# Substitutions in a nanobody modelled against a Dyella CdiI domain

Target, a CdiI immunity protein domain-containing protein from Dyella (possibly a single domain of it): MGRLDQFFGGYFHQDWSEDDSSWQAVVWRYRADGMGAEAGLVAEEIVQLINRNPDDDSLAAKLNQLGCFYWPGAKDLYRAWLFEVADALR

Starting binder, a 120-residue nanobody (VHH): QVQLVETGGGLVQAGGSLRLSCAASGNISGIRGMGWFRQAPGKQRELVAAIIADGGTIYADSVKGRFTISRDNTKGSVYLQMNSLKPEDTAVYYCAALVRVSPDELVQYWGRGTQVTVSS

Folding the sequences together gives this model.
């Protein structure tokens, strides 16, 4: 299981919003839970995910495969959200 | 157990500034992060700003650029500088801490809250 599977599947699971009020609160908990520089490595992998999936449909499909249940309101909002998440992880 | 005490709330006119402080006491060695949440009447409590033990910061979109979180590692204290305040920032502000209580358990503690009221 890779870093992005652990991050999205573990922290943005089906019921994520019952535990946290926002995606920012999820990232805060993730960083507080984690050890050392792992958050920075996840941030780098998110940027690579964005770059490898320039099409919004393929990016959304990949996030679904990773177990991400966060919904930003539209498929074309995932890209901006992912950059924000990567920034919060650094 | 960790105890959190907020100070610095009050009444301020729109456009003004306030600085909130939160002091942690008790078993503070396990603190992995501290932050500020707020709750307006009839709304859910929401994250405003948080800091992690490594110094990383996280902000809600609605406060980015206006609020700054900081900490004093020697005192176990965090601060929230709130500039360019708007009536929409009116809420009870709560300090929160994430504390490692065992290798697999992270517990969130809350302060009693401090009222911030922003008048037009």
């Amino acid at each position: 299981m890779g870093r992005l599977d652990q991050f999205f599947g573990g922290y943005f699971h089906q019921d994520w919003s019952e535990d946290d009020s926002s995606w920012q609160a999820v990232v805060w908990r993730y960083r507080a839970d984690g050890m050392g520089a792992e958050a920075g490595l996840v941030a780098e992998e998110i940027v690579q995910l964005i770059n490898r999936n320039p099409d919004d449909d393929s990016l959304a499909a990949k996030l679904n495969q990773l177990g991400c249940f966060y919904w930003p309101g539209a498929k074309d909002l995932y890209r901006a959200w992912l950059f924000e998440v990567a920034d919060a992880l650094r | 157990q960790v105890q959190l005490v907020e100070t610095g709330g009050g009444l301020v006119q729109a456009g003004g500034s306030l600085r909130l402080s939160c002091a942690a006491s008790g078993n503070i060695s396990g603190i992995r992060g501290m932050g500020w949440f707020r709750q307006a009447p009839g709304k859910q409590r929401e994250l405003v700003a948080a800091i992690i033990a490594d110094g990383g910061t996280i902000y809600a979109d609605s406060v980015k650029g206006r609020f700054t979180i900081s900490r004093d590692n020697t005192k176990g204290s965090v601060y929230l500088q709130m500039n360019s305040l708007k009536p929409e920032d009116t809420a009870v502000y709560y300090c929160a801490a994430l504390v490692r209580v065992s290798p697999d358990e992270l517990v969130q503690y809350w302060g009693r809250g401090t009222q911030v009221t922003v008048s037009s």

The site centred on a target helix bearing Q24, A25, V27, W28, R29, R31, A32 and D33, with adjoining loops and the helical residues E84 and A88 nearby. In the starting model, binder F37, L47, A50, I52, I58 and L98 gathered around target W28. Binder D54 and R100 formed salt bridges with target R31 and D33, respectively. Numbering is sequential along each chain and follows no antibody scheme.

All structures and effects described here were computed, and none was confirmed by experiment. Each variant was compared with the reference, the best design up to that point, initially the starting binder.

## 1. L98V

L98V in CDR3 made predicted binding much weaker. Binder L98 had rested against target W28, R29 and A32, whereas the variant could not be placed on the target with confidence. Valine is shorter and branches nearer the backbone, so it may have failed to reach this surface.

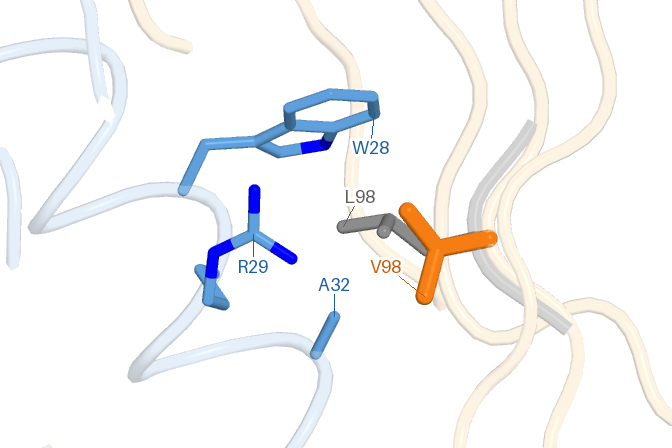
L98V laid onto the reference pose near target W28, R29 and A32, with the old side chain gray, the new one orange and target residues blue. These views use one predicted model apiece and draw its polar contacts as dashes; the text goes by what most predictions agree on, which may be fewer bonds.

## 2. G56L

G56L in CDR2 was expected to hurt binding severely. Binder G56 had only grazed target R31, and no reliable complex emerged with leucine. Glycine fits tight spaces and adopts backbone angles that other residues resist, and either property could have mattered in this loop.

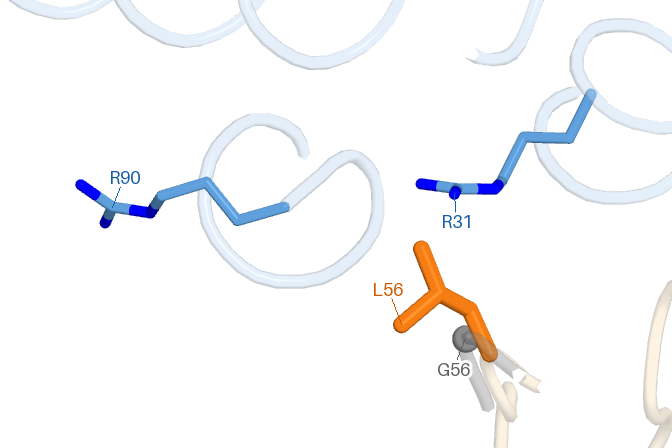
Close-up of G56L with target R31 and R90.

## 3. G35T

With G35T in CDR1, predicted binding fell sharply. Binder G35 had lain at the very edge of contact with target W28, and the variant's position on the target was uncertain. The absence of a side chain may have left room for the tryptophan ring, which threonine would crowd.

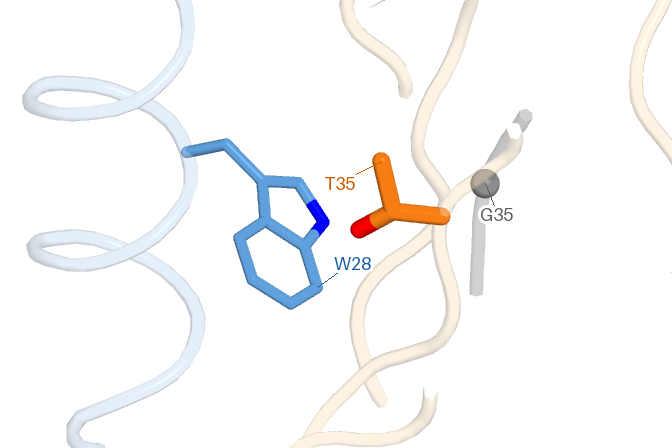
Close-up of G35T with target W28.

## 4. I58V

I58V in CDR2 gave weaker predicted binding. Binder I58 had packed against target Q24, V27 and W28, but valine retained only Q24. A backbone hydrogen bond from binder L47 to target S21 appeared, apparently without making up the loss. The extra carbon of isoleucine seemed necessary to span the nonpolar surface of V27 and W28.

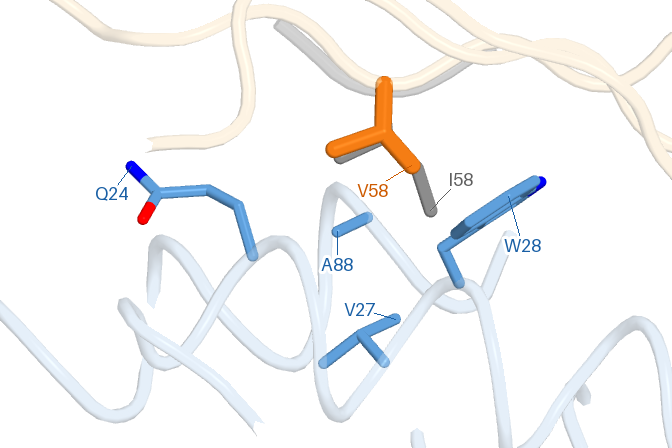
Close-up of I58V with target Q24, V27, W28 and A88.

## 5. G33L

Predicted binding was far weaker with G33L in CDR1. Binder G33 had made only marginal contact with target W28, and the leucine variant had no dependable binding geometry. The bulky side chain may have obstructed the target helix or distorted CDR1 next to binder R32, which hydrogen-bonded to the target backbone.

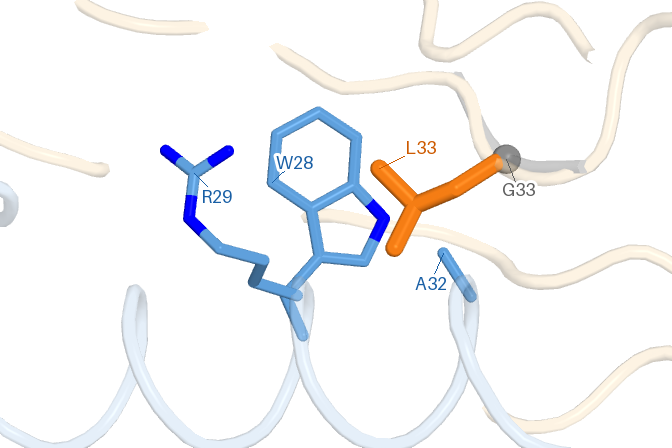
G33L laid onto the reference pose near target W28, R29 and A32.

## 6. L98A

L98A was expected to hurt binding greatly. Where binder L98 had covered target W28, R29 and A32, alanine offered only a methyl group, and the complex could not be modelled convincingly. Together with L98V, this suggested that the position needed a side chain long enough to fill the space against the helix.

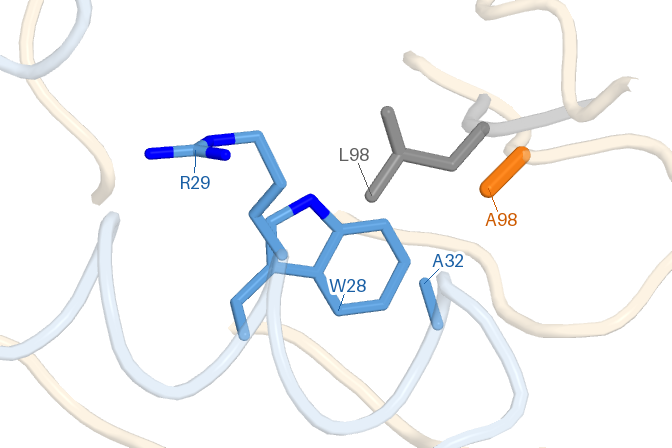
Close-up of L98A with target W28, R29 and A32.

## 7. A50N

The CDR2 substitution A50N produced a large drop in predicted binding. The methyl group of binder A50 had sat against target W28, while the variant yielded no trustworthy pose. Asparagine is larger and polar, so it may have crowded the ring or buried an amide without hydrogen-bonding partners.

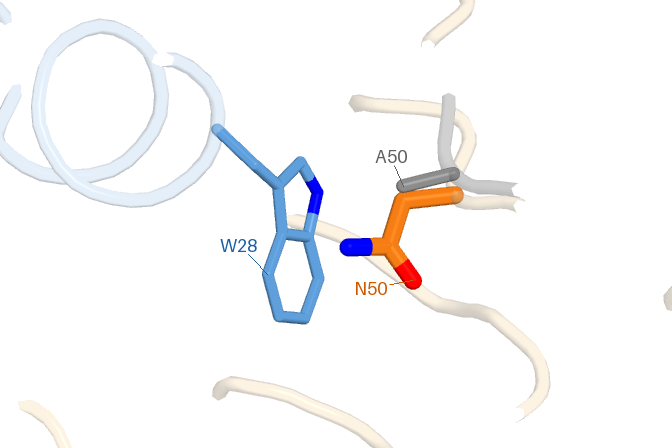
Close-up of A50N with target W28.

## 8. D54E

D54E in CDR2 made predicted binding stronger, and the variant became the reference. Binder D54 had formed a salt bridge with target R31, yet E54 made no consistent target contact, and binder I52 lost its packing against target W28. These contacts did not explain the gain, though they indicated that the original salt bridge was dispensable in the model.

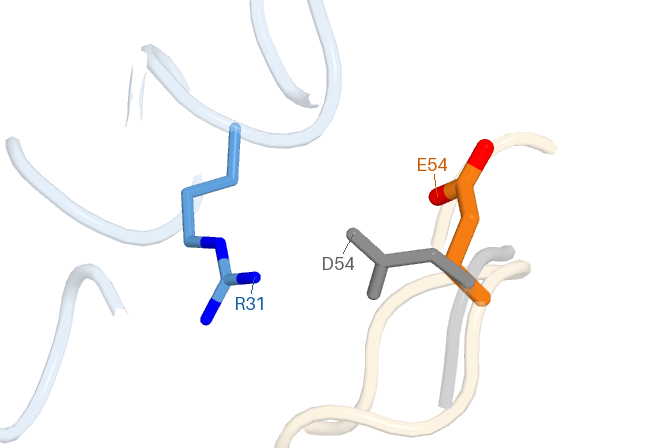
Close-up of D54E with target R31.

## 9. I58K

On the D54E reference, I58K left predicted binding much weaker. Binder I58 had lain across target Q24, V27 and W28, and with lysine the model settled on no credible arrangement. A charged side chain probably suited this largely nonpolar patch poorly. With I58V, the result pointed to a need for both sufficient size and hydrophobic character.

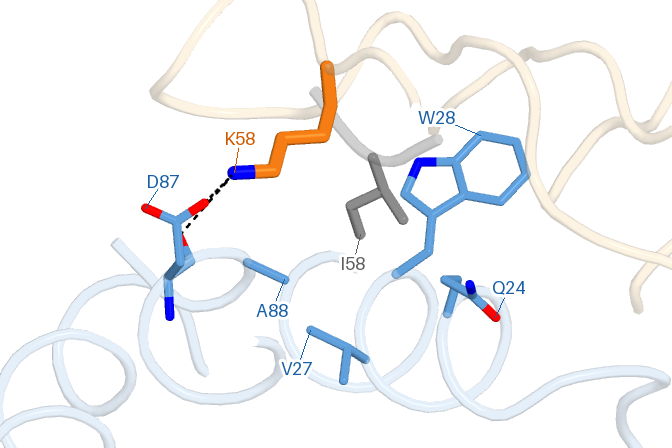
Close-up of I58K with target Q24, V27, W28, D87 and A88.

## 10. L98Y

L98Y was expected to help binding, and it joined D54E in the reference. Like leucine, binder Y98 packed against target W28, R29 and A32, and framework residue L47 of the binder now also reached W28. The broad aromatic ring plausibly filled the space more completely. That reading fitted the series at this position, in which both smaller residues fared worse than leucine and the larger one fared better.

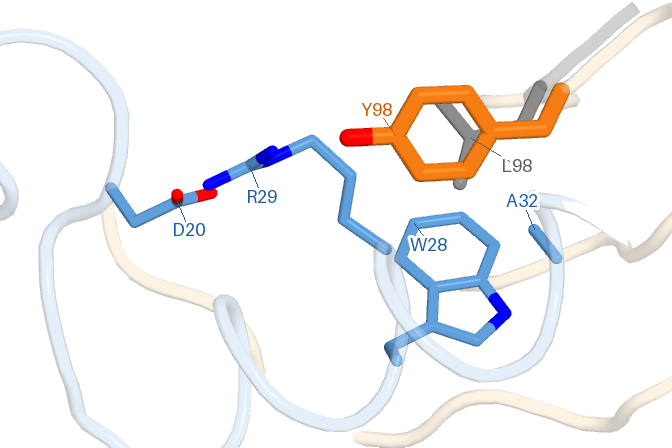
Close-up of L98Y with target D20, W28, R29 and A32.

## 11. G35R

G35R weakened predicted binding drastically. Binder G35 had just brushed target W28, and the arginine variant could not be docked reliably. Arginine introduced both bulk and charge, but the similar result with uncharged threonine made lack of space the simpler inference.

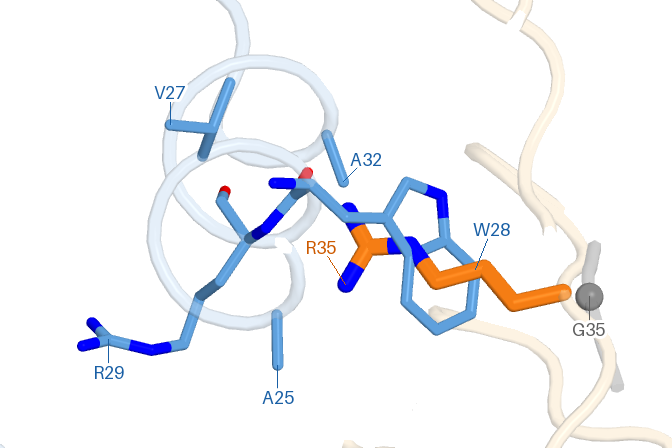
G35R laid onto the reference pose near target A25, V27, W28, R29 and A32.

## 12. I51W

Predicted binding was stronger with I51W in CDR2, which was carried forward alongside D54E and L98Y. In the reference, binder I51 had scarcely touched target W28, whereas W51 hydrogen-bonded to it through the backbone. Elsewhere, binder E54 gained a hydrogen bond to the backbone of target G36, the backbone of binder G55 bonded to target R31, and binder I58 packed against target A88. The new side chain did not itself pack against the target, so it probably acted indirectly, by positioning CDR2.

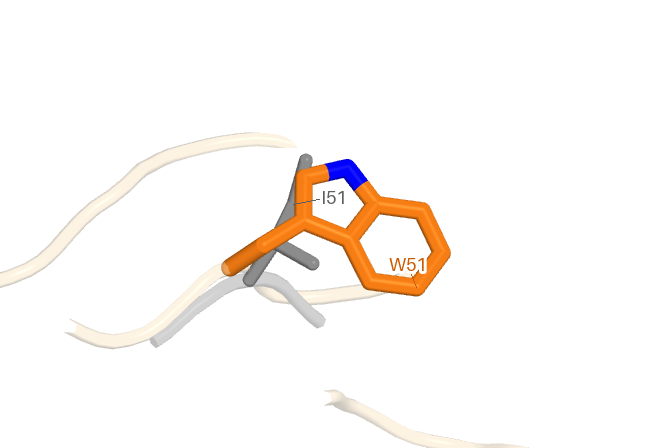
Close-up of I51W, with no target residue near enough to be drawn.

## 13. G35M

G35M was expected to hurt binding badly. Binder G35 had been in only faint contact with target W28, and methionine left the binding mode unresolved. Polar, charged and flexible nonpolar replacements had now given the same result, suggesting that the position had little room for a side chain or depended on glycine's backbone freedom.

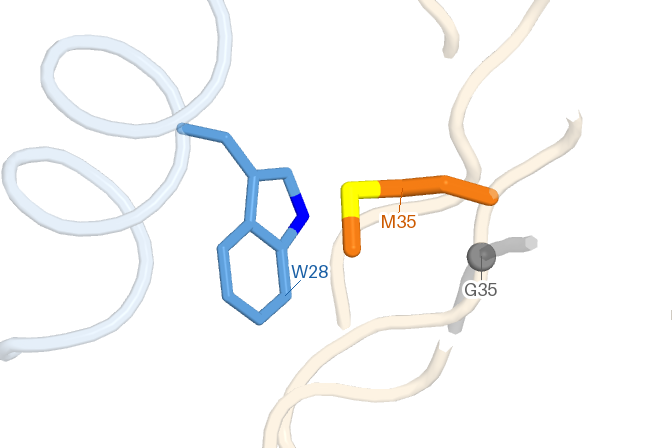
Close-up of G35M with target W28.

## 14. R100S

A steep loss of predicted binding followed R100S in CDR3. Binder R100 had held target D33 through both a salt bridge and a hydrogen bond to its backbone, and the serine variant lacked a well-defined pose. Serine has neither the charge nor the reach of arginine, so it probably removed an anchor at this end of the helix.

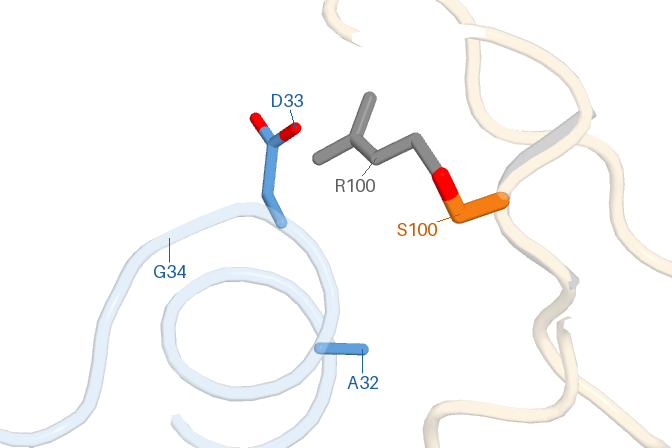
R100S laid onto the reference pose near target A32, D33 and G34.

## 15. L106I

L106I in CDR3 left predicted binding essentially unchanged, and the reference kept leucine. Both binder side chains packed against target A32 and D33. The two residues are isomers of similar hydrophobicity, and this part of the interface appeared indifferent to their branching.

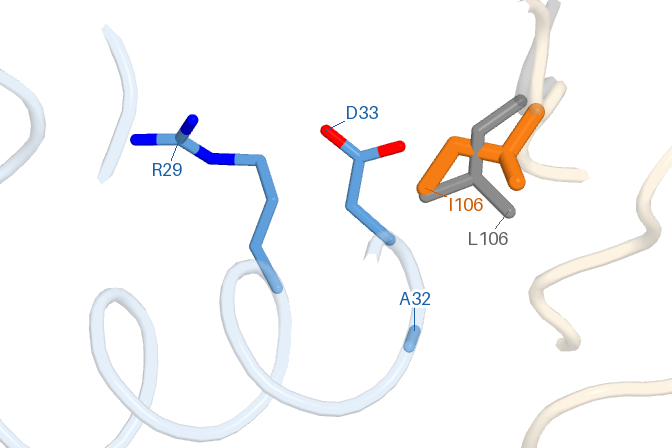
Close-up of L106I with target R29, A32 and D33.

## 16. W51R

W51R resulted in weaker predicted binding. The backbone hydrogen bond from binder W51 to target W28 gave way to a glancing contact. The other gains seen with I51W also vanished: binder E54 with target G36, binder G55 with target R31, and binder I58 with target A88. Binder I52 regained its packing on target W28, but this did not appear to compensate. The reversal supported the inference that tryptophan positioned CDR2 in a way that neither isoleucine nor arginine did.

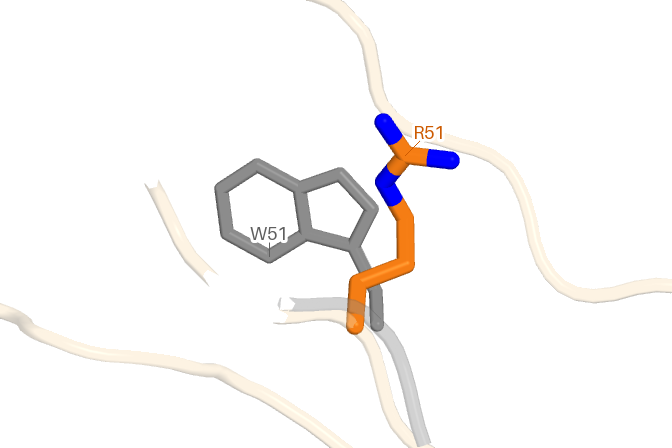
Close-up of W51R, with no target residue within drawing range.

## Final design and preferences of the target

The best design overall was variant 12, carrying I51W, D54E and L98Y. Its interface was modelled with confidence, and its predicted binding was much stronger than that of the starting binder.

Final sequence: QVQLVETGGGLVQAGGSLRLSCAASGNISGIRGMGWFRQAPGKQRELVAAWIAEGGTIYADSVKGRFTISRDNTKGSVYLQMNSLKPEDTAVYYCAAYVRVSPDELVQYWGRGTQVTVSS

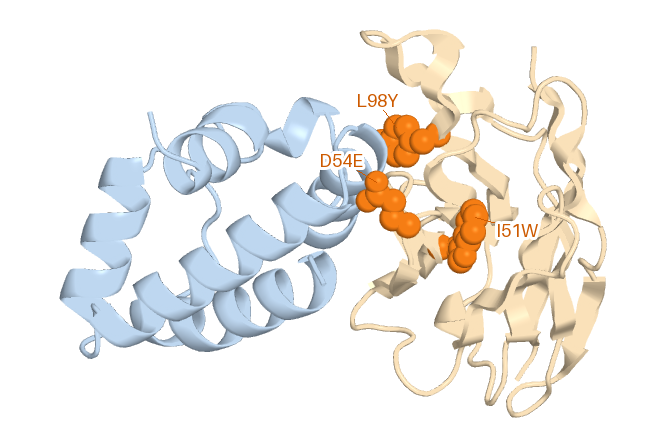
The whole final complex, with the target pale blue, the binder pale orange and the side chains that differ from the start as orange spheres.

The predictions favored a close-fitting, mostly nonpolar pocket around target W28, lined by binder F37, L47, A50, I58 and Y98. Binder position 98 did best with a large aromatic side chain covering target W28, R29 and A32. At position 58, isoleucine spanned target Q24, V27, W28 and A88. Small residues were preferred at the other tested positions beside W28, namely binder A50, G33 and G35, and glycine was also preferred at binder position 56.

Around this pocket, the predictions favored arginine at binder position 100, paired with target D33, and accepted leucine or isoleucine at 106. In CDR2 they favored tryptophan at 51, apparently to support the loop's hydrogen bonds, and glutamate at 54, which in the final model packed against target M35 and bonded to the backbone of G36. Binder R32 bonded to the backbone of target R31, A32 and G34, but its importance was not tested.

The binder changes to avoid, according to the predictions, were shrinking positions 58 or 98, placing a positive charge at 51 or 58, introducing a larger polar group at 50, removing the arginine at 100, and adding bulk at glycines 33, 35 or 56, however slight their contacts appeared.